Student: The target is a peptidase C15, a pyroglutamyl peptidase I-like protein from Mycosphaerellales fungi, possibly just one domain of it.

Its sequence: MASGRKWYCAERYAHRDGYIKNKDLDGKVLESNDGLKRFGDCPSTMTTSLDYESLVRDWCTHIDEIPEGSPGHKADVRQSEDAGRYLCDYIYFNSLAYFGRKCGDVEGGACTARPVLFLHVPAESDATTLANGRAVAMALIQAMANDLATSTTAND

The starting binder, a 76-residue minibinder: QLSPLFLIIYYPYSKVDLKKLIKEYKKEIEKLEKKYNIKNINIYIPIYKKGKVRIAPVKTSSELLKEIEKDKKKFQ

Structure prediction before any mutation:
Amino acid sequence: MASGRKWYCAERYAHRDGYIKNKDLDGKVLESNDGLKRFGDCPSTMTTSLDYESLVRDWCTHIDEIPEGSPGHKADVRQSEDAGRYLCDYIYFNSLAYFGRKCGDVEGGACTARPVLFLHVPAESDATTLANGRAVAMALIQAMANDLATSTTAND
Amino acid sequence: QLSPLFLIIYYPYSKVDLKKLIKEYKKEIEKLEKKYNIKNINIYIPIYKKGKVRIAPVKTSSELLKEIEKDKKKFQ
Repeated sequence: MASGRKWYCAERYAHRDGYIKNKDLDGKVLESNDGLKRFGDCPSTMTTSLDYESLVRDWCTHIDEIPEGSPGHKADVRQSEDAGRYLCDYIYFNSLAYFGRKCGDVEGGACTARPVLFLHVPAESDATTLANGRAVAMALIQAMANDLATSTTAND
Repeated sequence: QLSPLFLIIYYPYSKVDLKKLIKEYKKEIEKLEKKYNIKNINIYIPIYKKGKVRIAPVKTSSELLKEIEKDKKKFQ
């Protein structure tokens, strides 16, 4: 079935503006400046404070280590820079903004400033696809945890 | 001090058995927490169903979820 996404994406960016084109999200017209009204103290594009490039590389490495026959083996994982200015993009932006506002660092800062990532998964809901998605998500969390631990100079 | 980690995992279809999905993710998170001796992993699962988004915490700090739910209502 060609019902949509067949791959996994970790999203690099979230966007404050441009949601007016997606009326199905709330069934109502969203004002074109709604994002600016609510998040004027944030840049129009936000990103995770985690080291995205290193994180995706480590994610791919963990996927490559999954043996044949195990869930997630050879899963197609990709970078992504446009979540589509849809509900997903909105949730991701709100999450990044929440942490950025709390720490006072909406653009840069330590890797712990906005420790959030957004993962898109395939749409299919059969047991095999769901097991693959879980394995892929755990590989991503492992990459996030490893990179965070390394960045804190955790030499005991 | 350890910082929380947040992963948001979006499932676009309403056919997902959410209770079973959450249960399976909890098992996997527990394995990782043991392996890395950490307690600060948070997973949120937004699911699009019947024109609305539901956000299910798998393991959560409630503060972020409340903030997302407050603003999400503007899109439903």

Where does it sit?

Tutor: Its first strand pairs with the target strand running from Val116 to Val121. Its first helix lies against the target helix carrying Arg134, Met138 and Ile141, and its second against the one carrying Ile91 and Tyr98. All structures and binding outcomes here are computed, with no experiment behind them.

Student: What happens to affinity with Glu24Asp, in the binder's first helix?

Tutor: Predicted affinity holds steady. Glu24 rests against target Arg134, and the shorter aspartate keeps that contact and adds a salt bridge. Exposed charge pairs often gain little over being solvated, which may apply here. The start remains the running best.

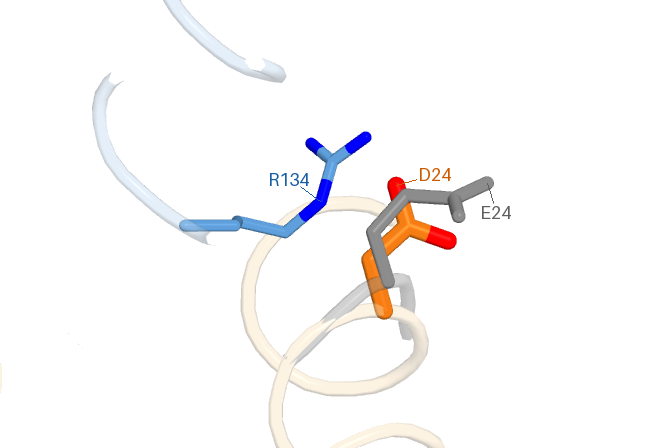
Glu24Asp beside target Arg134, with the old side chain gray, the new one orange and target residues blue. These views use one predicted model apiece and draw its polar contacts as dashes; the discussion ignores those that don't recur across predictions.

Student: Is the binder worse after Tyr10Asp, in its first strand?

Tutor: No, it is predicted to bind about the same. The tyrosine touches target Cys88, Phe118 and His120. Aspartate loses Cys88 but hydrogen-bonds to His120 and keeps the backbone bond to target Leu119, perhaps an even trade. The mutation is not kept.

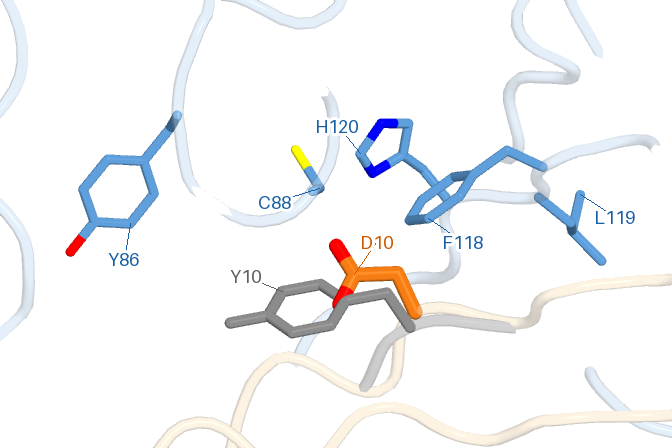
Tyr10Asp with target Tyr86, Cys88, Phe118, Leu119 and His120.

Student: Would swapping in Glu63Ala, in the second helix, improve our hit?

Tutor: Yes, a predicted improvement. Glutamate gives up a hydrogen bond to target Tyr98 and a salt bridge to target Lys102, and alanine only grazes Tyr98. But binder Tyr44 gains a hydrogen bond to target Ser95, and binder Ile38 reaches target Ala145. A small side chain may let the binder settle better. This mutant becomes the running best.

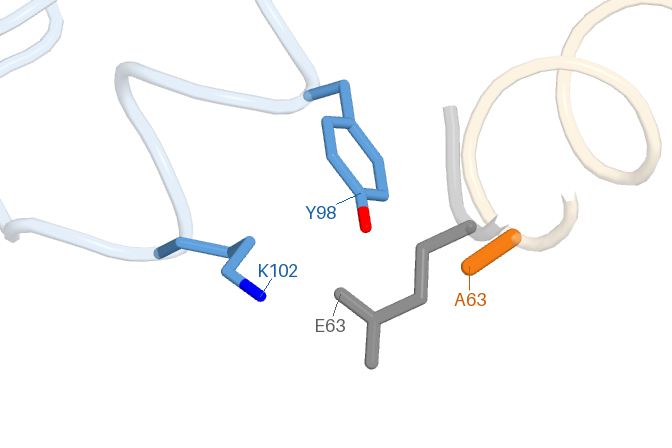
Glu63Ala with target Tyr98 and Lys102.

Student: What does Ala63Tyr do to affinity?

Tutor: Computed affinity falls. The new ring makes fuller contact with target Tyr98, but binder Tyr44 loses its bond to target Ser95, and binder Ile8 loses target Tyr92. Bulk here may shift the neighboring interface, so Ala63 stays.

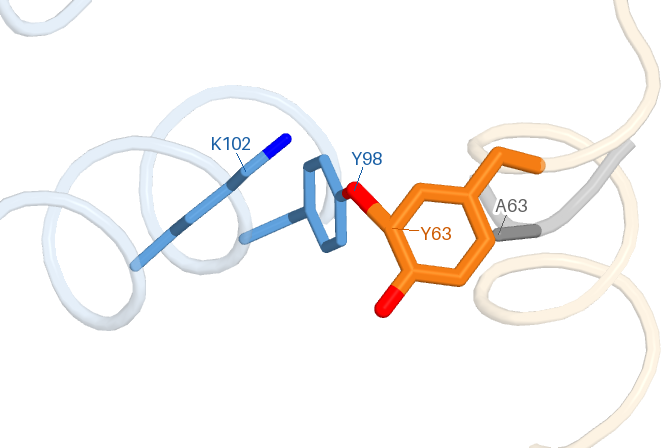
Ala63Tyr with target Tyr98 and Lys102.

Student: Is Phe6Met, in the first strand, a worse binder than the running best?

Tutor: Yes, it is predicted to bind worse. Methionine keeps phenylalanine's contacts with target Phe99 and Val116 and its backbone bonds. It also reaches target Ser95, which binder Leu64 loses. A rigid ring probably fits beside Phe99 better than a flexible chain. Phe6 stays.

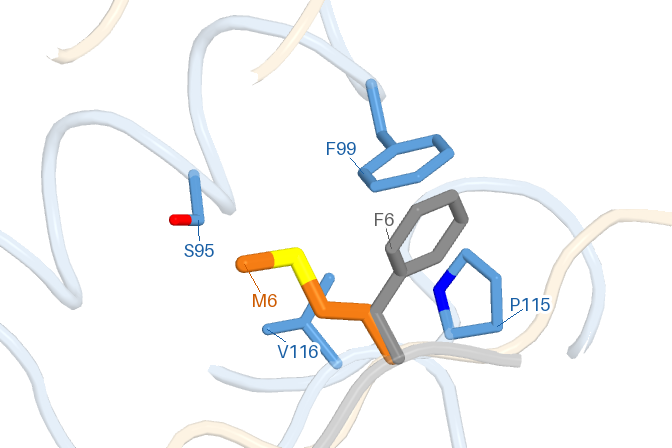
Phe6Met with target Ser95, Phe99, Pro115 and Val116.

Student: Would Ile29Leu, in the first helix, be an improvement?

Tutor: No, the prediction is a lateral change. Isoleucine brushes target Met138, and leucine brushes both Met138 and Ile141. With such light contact, the shape of the hydrophobic side chain seems to matter little. Ile29 stays.

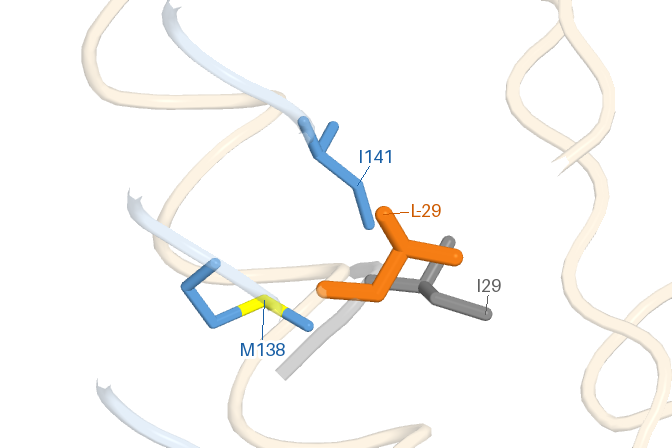
Ile29Leu with target Met138 and Ile141.

Student: How does affinity respond to Ile8Leu, in the middle of the first strand?

Tutor: Modelled affinity drops. Both residues touch target Ile91, Tyr92, Val116 and Phe118 and make the same backbone bonds, though binder Tyr44 loses its bond to target Ser95. Isoleucine branches next to the backbone, which favors strands, and may fit this hydrophobic patch more closely. We keep Ile8.

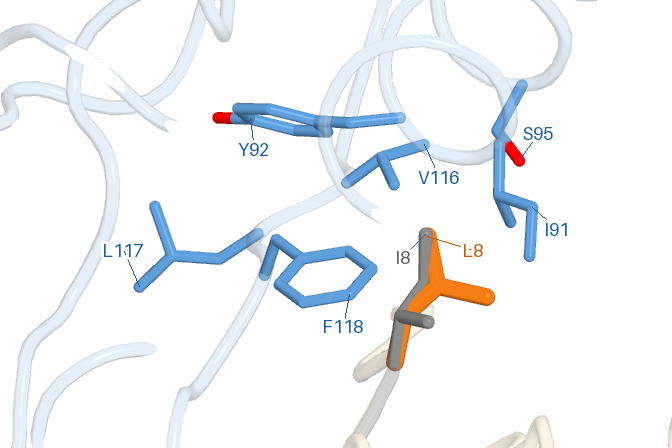
Ile8Leu with target Ile91, Tyr92, Ser95, Val116, Leu117 and Phe118.

Student: Does Ala63His make the binder worse?

Tutor: Yes, weaker binding is predicted. Histidine gives up alanine's light touch on target Tyr98 and finds no stable partner. Nearby, binder Glu67 loses its salt bridge to target Arg38, and binder Asp71 loses target Tyr90. Glutamate, tyrosine and histidine all trail alanine, suggesting that small size is what counts. Ala63 stays.

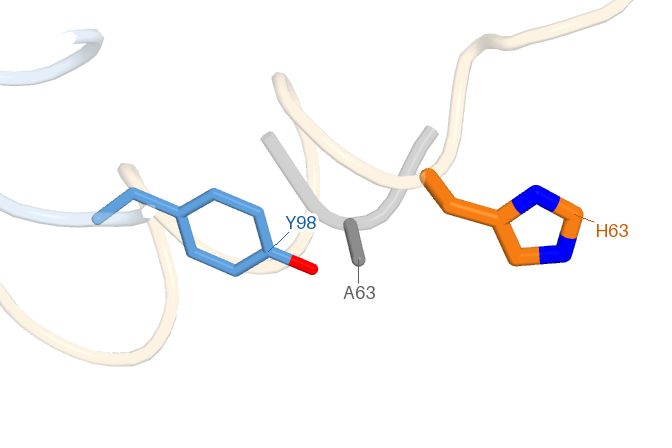
Ala63His beside target Tyr98.

Student: Would Glu67Ser, a turn further along that helix, improve our hit?

Tutor: No, it is computed to be a sideways move. Serine replaces the salt bridge to target Arg38 with hydrogen bonds to Arg38 and Asn94, and still touches target Tyr98. Those bonds may compensate for the charge. Binder Tyr44 loses target Ser95 here too, so that loss need not be costly by itself. Glu67 stays.

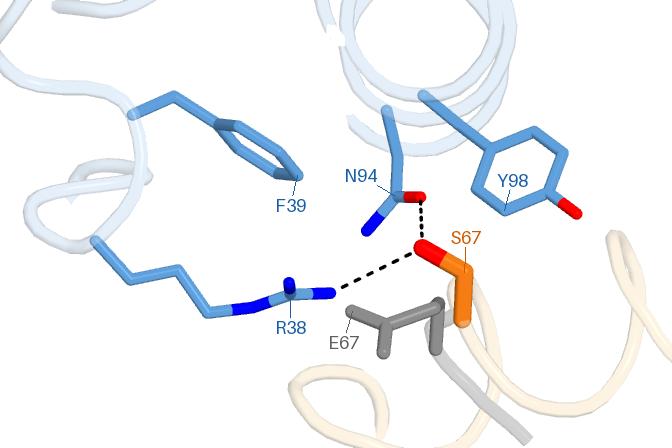
Glu67Ser with target Arg38, Phe39, Asn94 and Tyr98.

Student: What happens to affinity with Tyr11Phe, at the end of the first strand?

Tutor: It is expected to fall. Either ring lies against target Val121 and Leu130, and the removed hydroxyl has no evident hydrogen bond to the target. Far away, binder Phe75 loses target Leu30, but the contacts don't really explain the result. Tyr11 is retained.

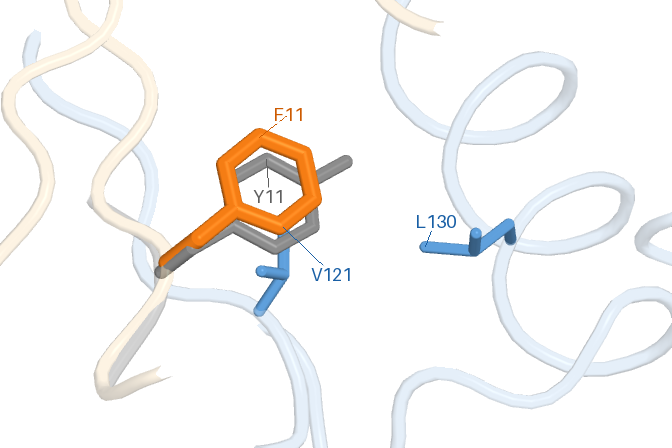
Tyr11Phe with target Val121 and Leu130.

Student: Is the binder worse with Phe75Met, near the end of the second helix?

Tutor: No, predicted binding is about the same. Phenylalanine sits among target Tyr19, Leu30, Leu87 and Tyr90. Methionine keeps all but Leu87, so another sizable hydrophobic side chain appears to serve. The running best keeps Phe75.

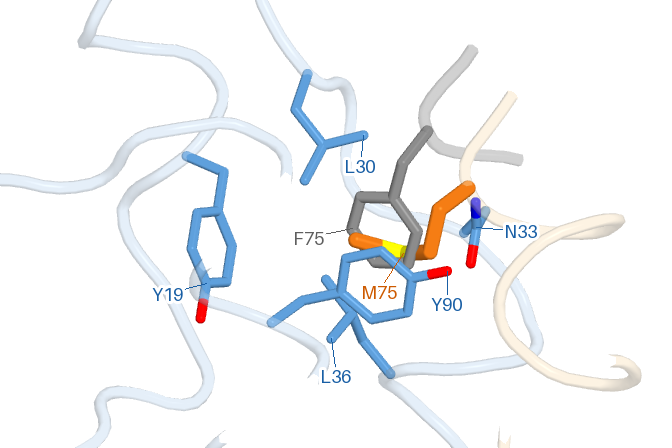
Phe75Met, with the old binder overlaid on the new pose, and target Tyr19, Leu30, Asn33, Leu36 and Tyr90.

Student: Would Pro4Ala, in the loop before the first strand, be an upgrade?

Tutor: No, the prediction puts it level with the running best. Proline skims target Pro115 and Leu148, and alanine skims only Pro115. The position contributes little contact, and proline's rigidity seems dispensable. The mutation is set aside.

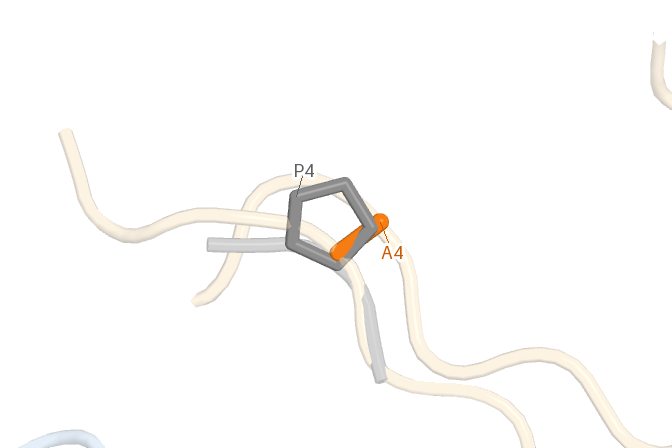
Pro4Ala, with no target residue close enough to be drawn.

Student: What does Tyr10Ile do to affinity?

Tutor: Predicted affinity falls sharply. Yet isoleucine keeps target Cys88 and Phe118 and the backbone bond to Leu119, and it also touches His120. The contacts don't account for such a drop. Since aspartate is tolerated in the starting design, a ring seems inessential, and branching next to the backbone may be the problem. Tyr10 stays.

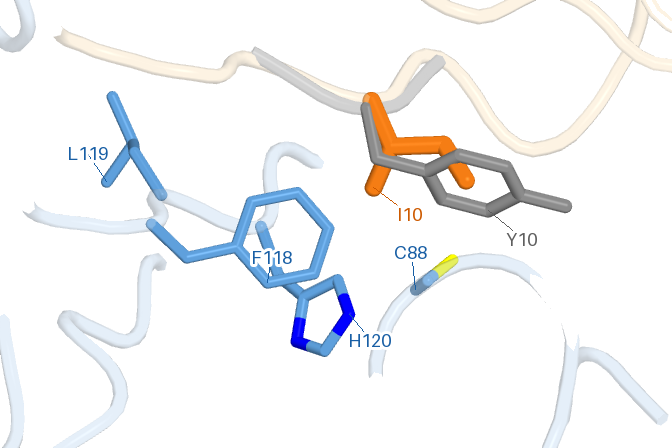
Tyr10Ile with target Cys88, Phe118, Leu119 and His120.

Student: Is Ile55Trp, in the third strand, worse than the running best?

Tutor: Yes, it is modelled to bind worse. Tryptophan turns a glancing contact with target Ile91 into a full one. However, binder Ile8 loses target Tyr92, binder Tyr13 loses target Ala123, and binder Tyr44 loses target Ser95. The large ring may nudge the binder's sheet out of position. Ile55 stays.

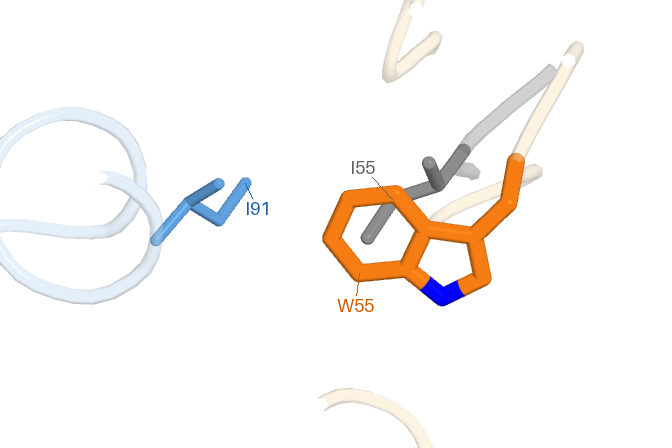
Ile55Trp beside target Ile91.

Student: Would switching to Phe75Glu improve our hit?

Tutor: No, a predicted setback. Glutamate abandons the hydrophobic cluster of target Tyr19, Leu30, Leu87 and Tyr90 and forms a salt bridge with target Arg38, while binder Glu67 loses its own bridge to that arginine. Together with the methionine result, this suggests that the position needs nonpolar bulk. We keep Phe75.

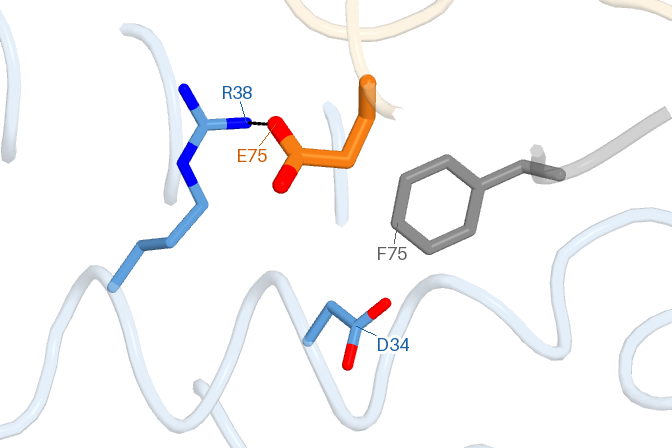
Phe75Glu, with the old binder overlaid on the new pose, and target Asp34 and Arg38.

Student: What happens to affinity with Asn40Ser, in the second strand?

Tutor: Predicted affinity rises. Neither residue has a lasting contact with the target, so the effect is presumably indirect. Binder Lys35 gains a hydrogen bond to target Gln142, binder Leu5 reaches target Leu50, and binder Tyr36 takes over target Ala145 from binder Ile38. Serine may let the nearby helix end sit differently. This mutant, which also carries Ala63, becomes the running best.

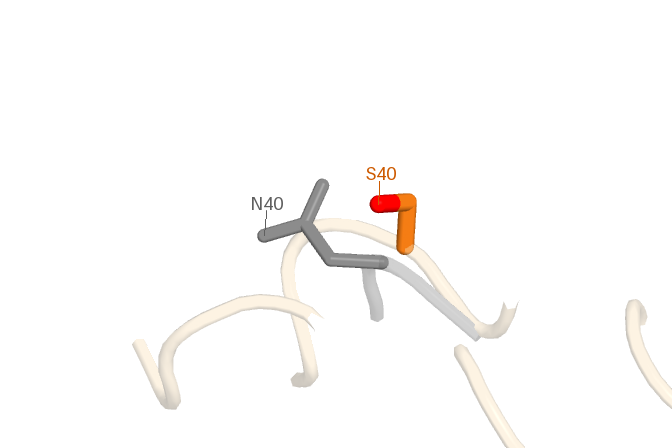
Asn40Ser, with no target residue near enough to be drawn.

Student: Is the binder worse after Glu28Asp, in the first helix?

Tutor: No, it is expected to bind about the same. Aspartate keeps glutamate's contact with target Met138 and adds a salt bridge to target Arg134. As at binder position 24, pairing with this arginine brings no evident benefit. Glu28 stays.

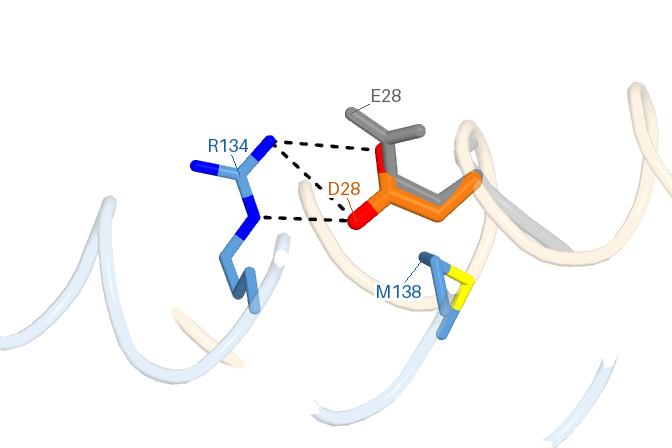
Glu28Asp with target Arg134 and Met138.

Student: Would Leu32Ile, a turn further on, be an improvement?

Tutor: No, it is computed to be a step back. Both side chains touch target Met138, Ile141 and Gln142, but binder Lys35 loses its bond to Gln142, and binder Ile8 and Tyr44 lose contacts too. Isoleucine suits helices less well than leucine, which may alter how this one sits. Leu32 stays.

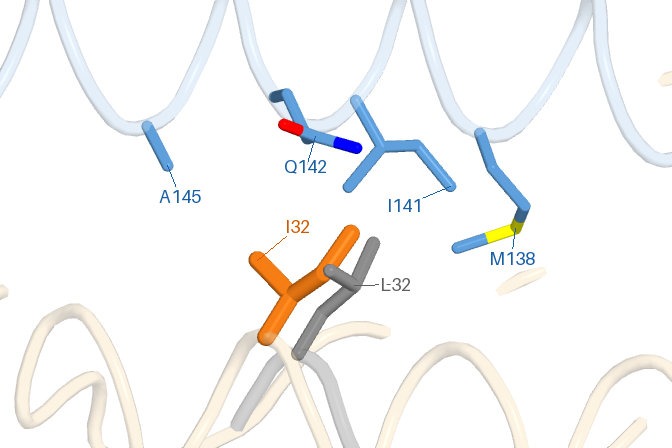
Leu32Ile with target Met138, Ile141, Gln142 and Ala145.

Student: How does affinity change with Leu2Pro, at the binder's N-terminus?

Tutor: It goes down in the prediction. Leucine rests on target Leu148 and Ala149, whereas proline holds no contact, and binder Lys35 again loses target Gln142. Proline probably lacks the reach and backbone freedom to cover that hydrophobic spot. Leu2 stays.

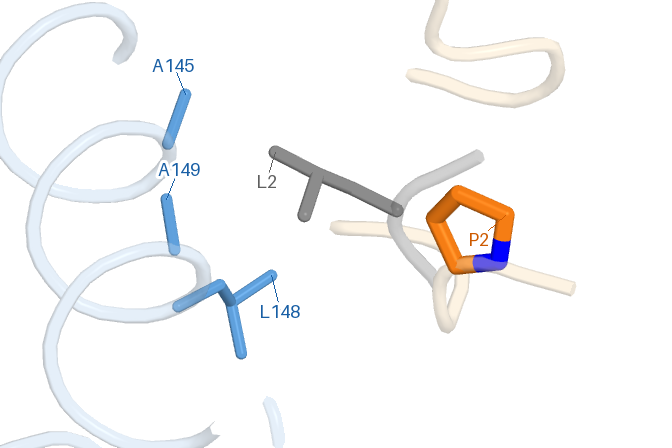
Leu2Pro with target Ala145, Leu148 and Ala149.

Student: Which design comes out best overall?

Tutor: The one carrying Glu63Ala and Asn40Ser. It is predicted to bind far better than the start, with a confidently modelled interface.

Its sequence: QLSPLFLIIYYPYSKVDLKKLIKEYKKEIEKLEKKYNIKSINIYIPIYKKGKVRIAPVKTSSALLKEIEKDKKKFQ

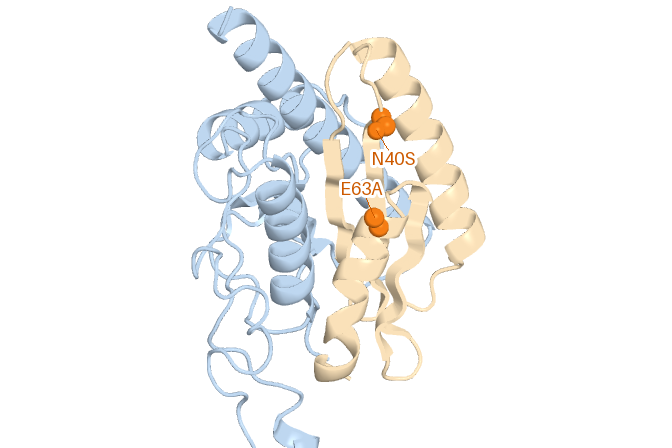
The final complex, with the target pale blue, the binder pale orange and the side chains that differ from the start as orange spheres.

Student: So what does this target want from a binder?

Tutor: The predictions favor a strand whose backbone pairs with target Pro115, Leu117 and Leu119 through binder positions 6, 8 and 10. Along it, they prefer phenylalanine at 6 beside target Phe99, isoleucine at 8 against target Ile91 and Phe118, and tyrosine at 11 by target Val121 and Leu130. Position 10 accepts tyrosine or aspartate.

Around that strand, they favor leucine at binder position 2 on target Leu148, leucine at 32 on target Met138 and Ile141, and phenylalanine or methionine at 75 by target Tyr19 and Tyr90. Small residues do best at 63, where alanine faces target Tyr98, and at 40, where serine sits outside the interface. The substitutions at 4, 29 and 67 make little difference, as do new salt bridges to target Arg134.

They argue most strongly against isoleucine at 10, and also against large rings at 55 or 63, glutamate at 75 and proline at 2. Even conservative swaps at 6, 8, 11 and 32 lower predicted affinity, although the same target residues stay in contact.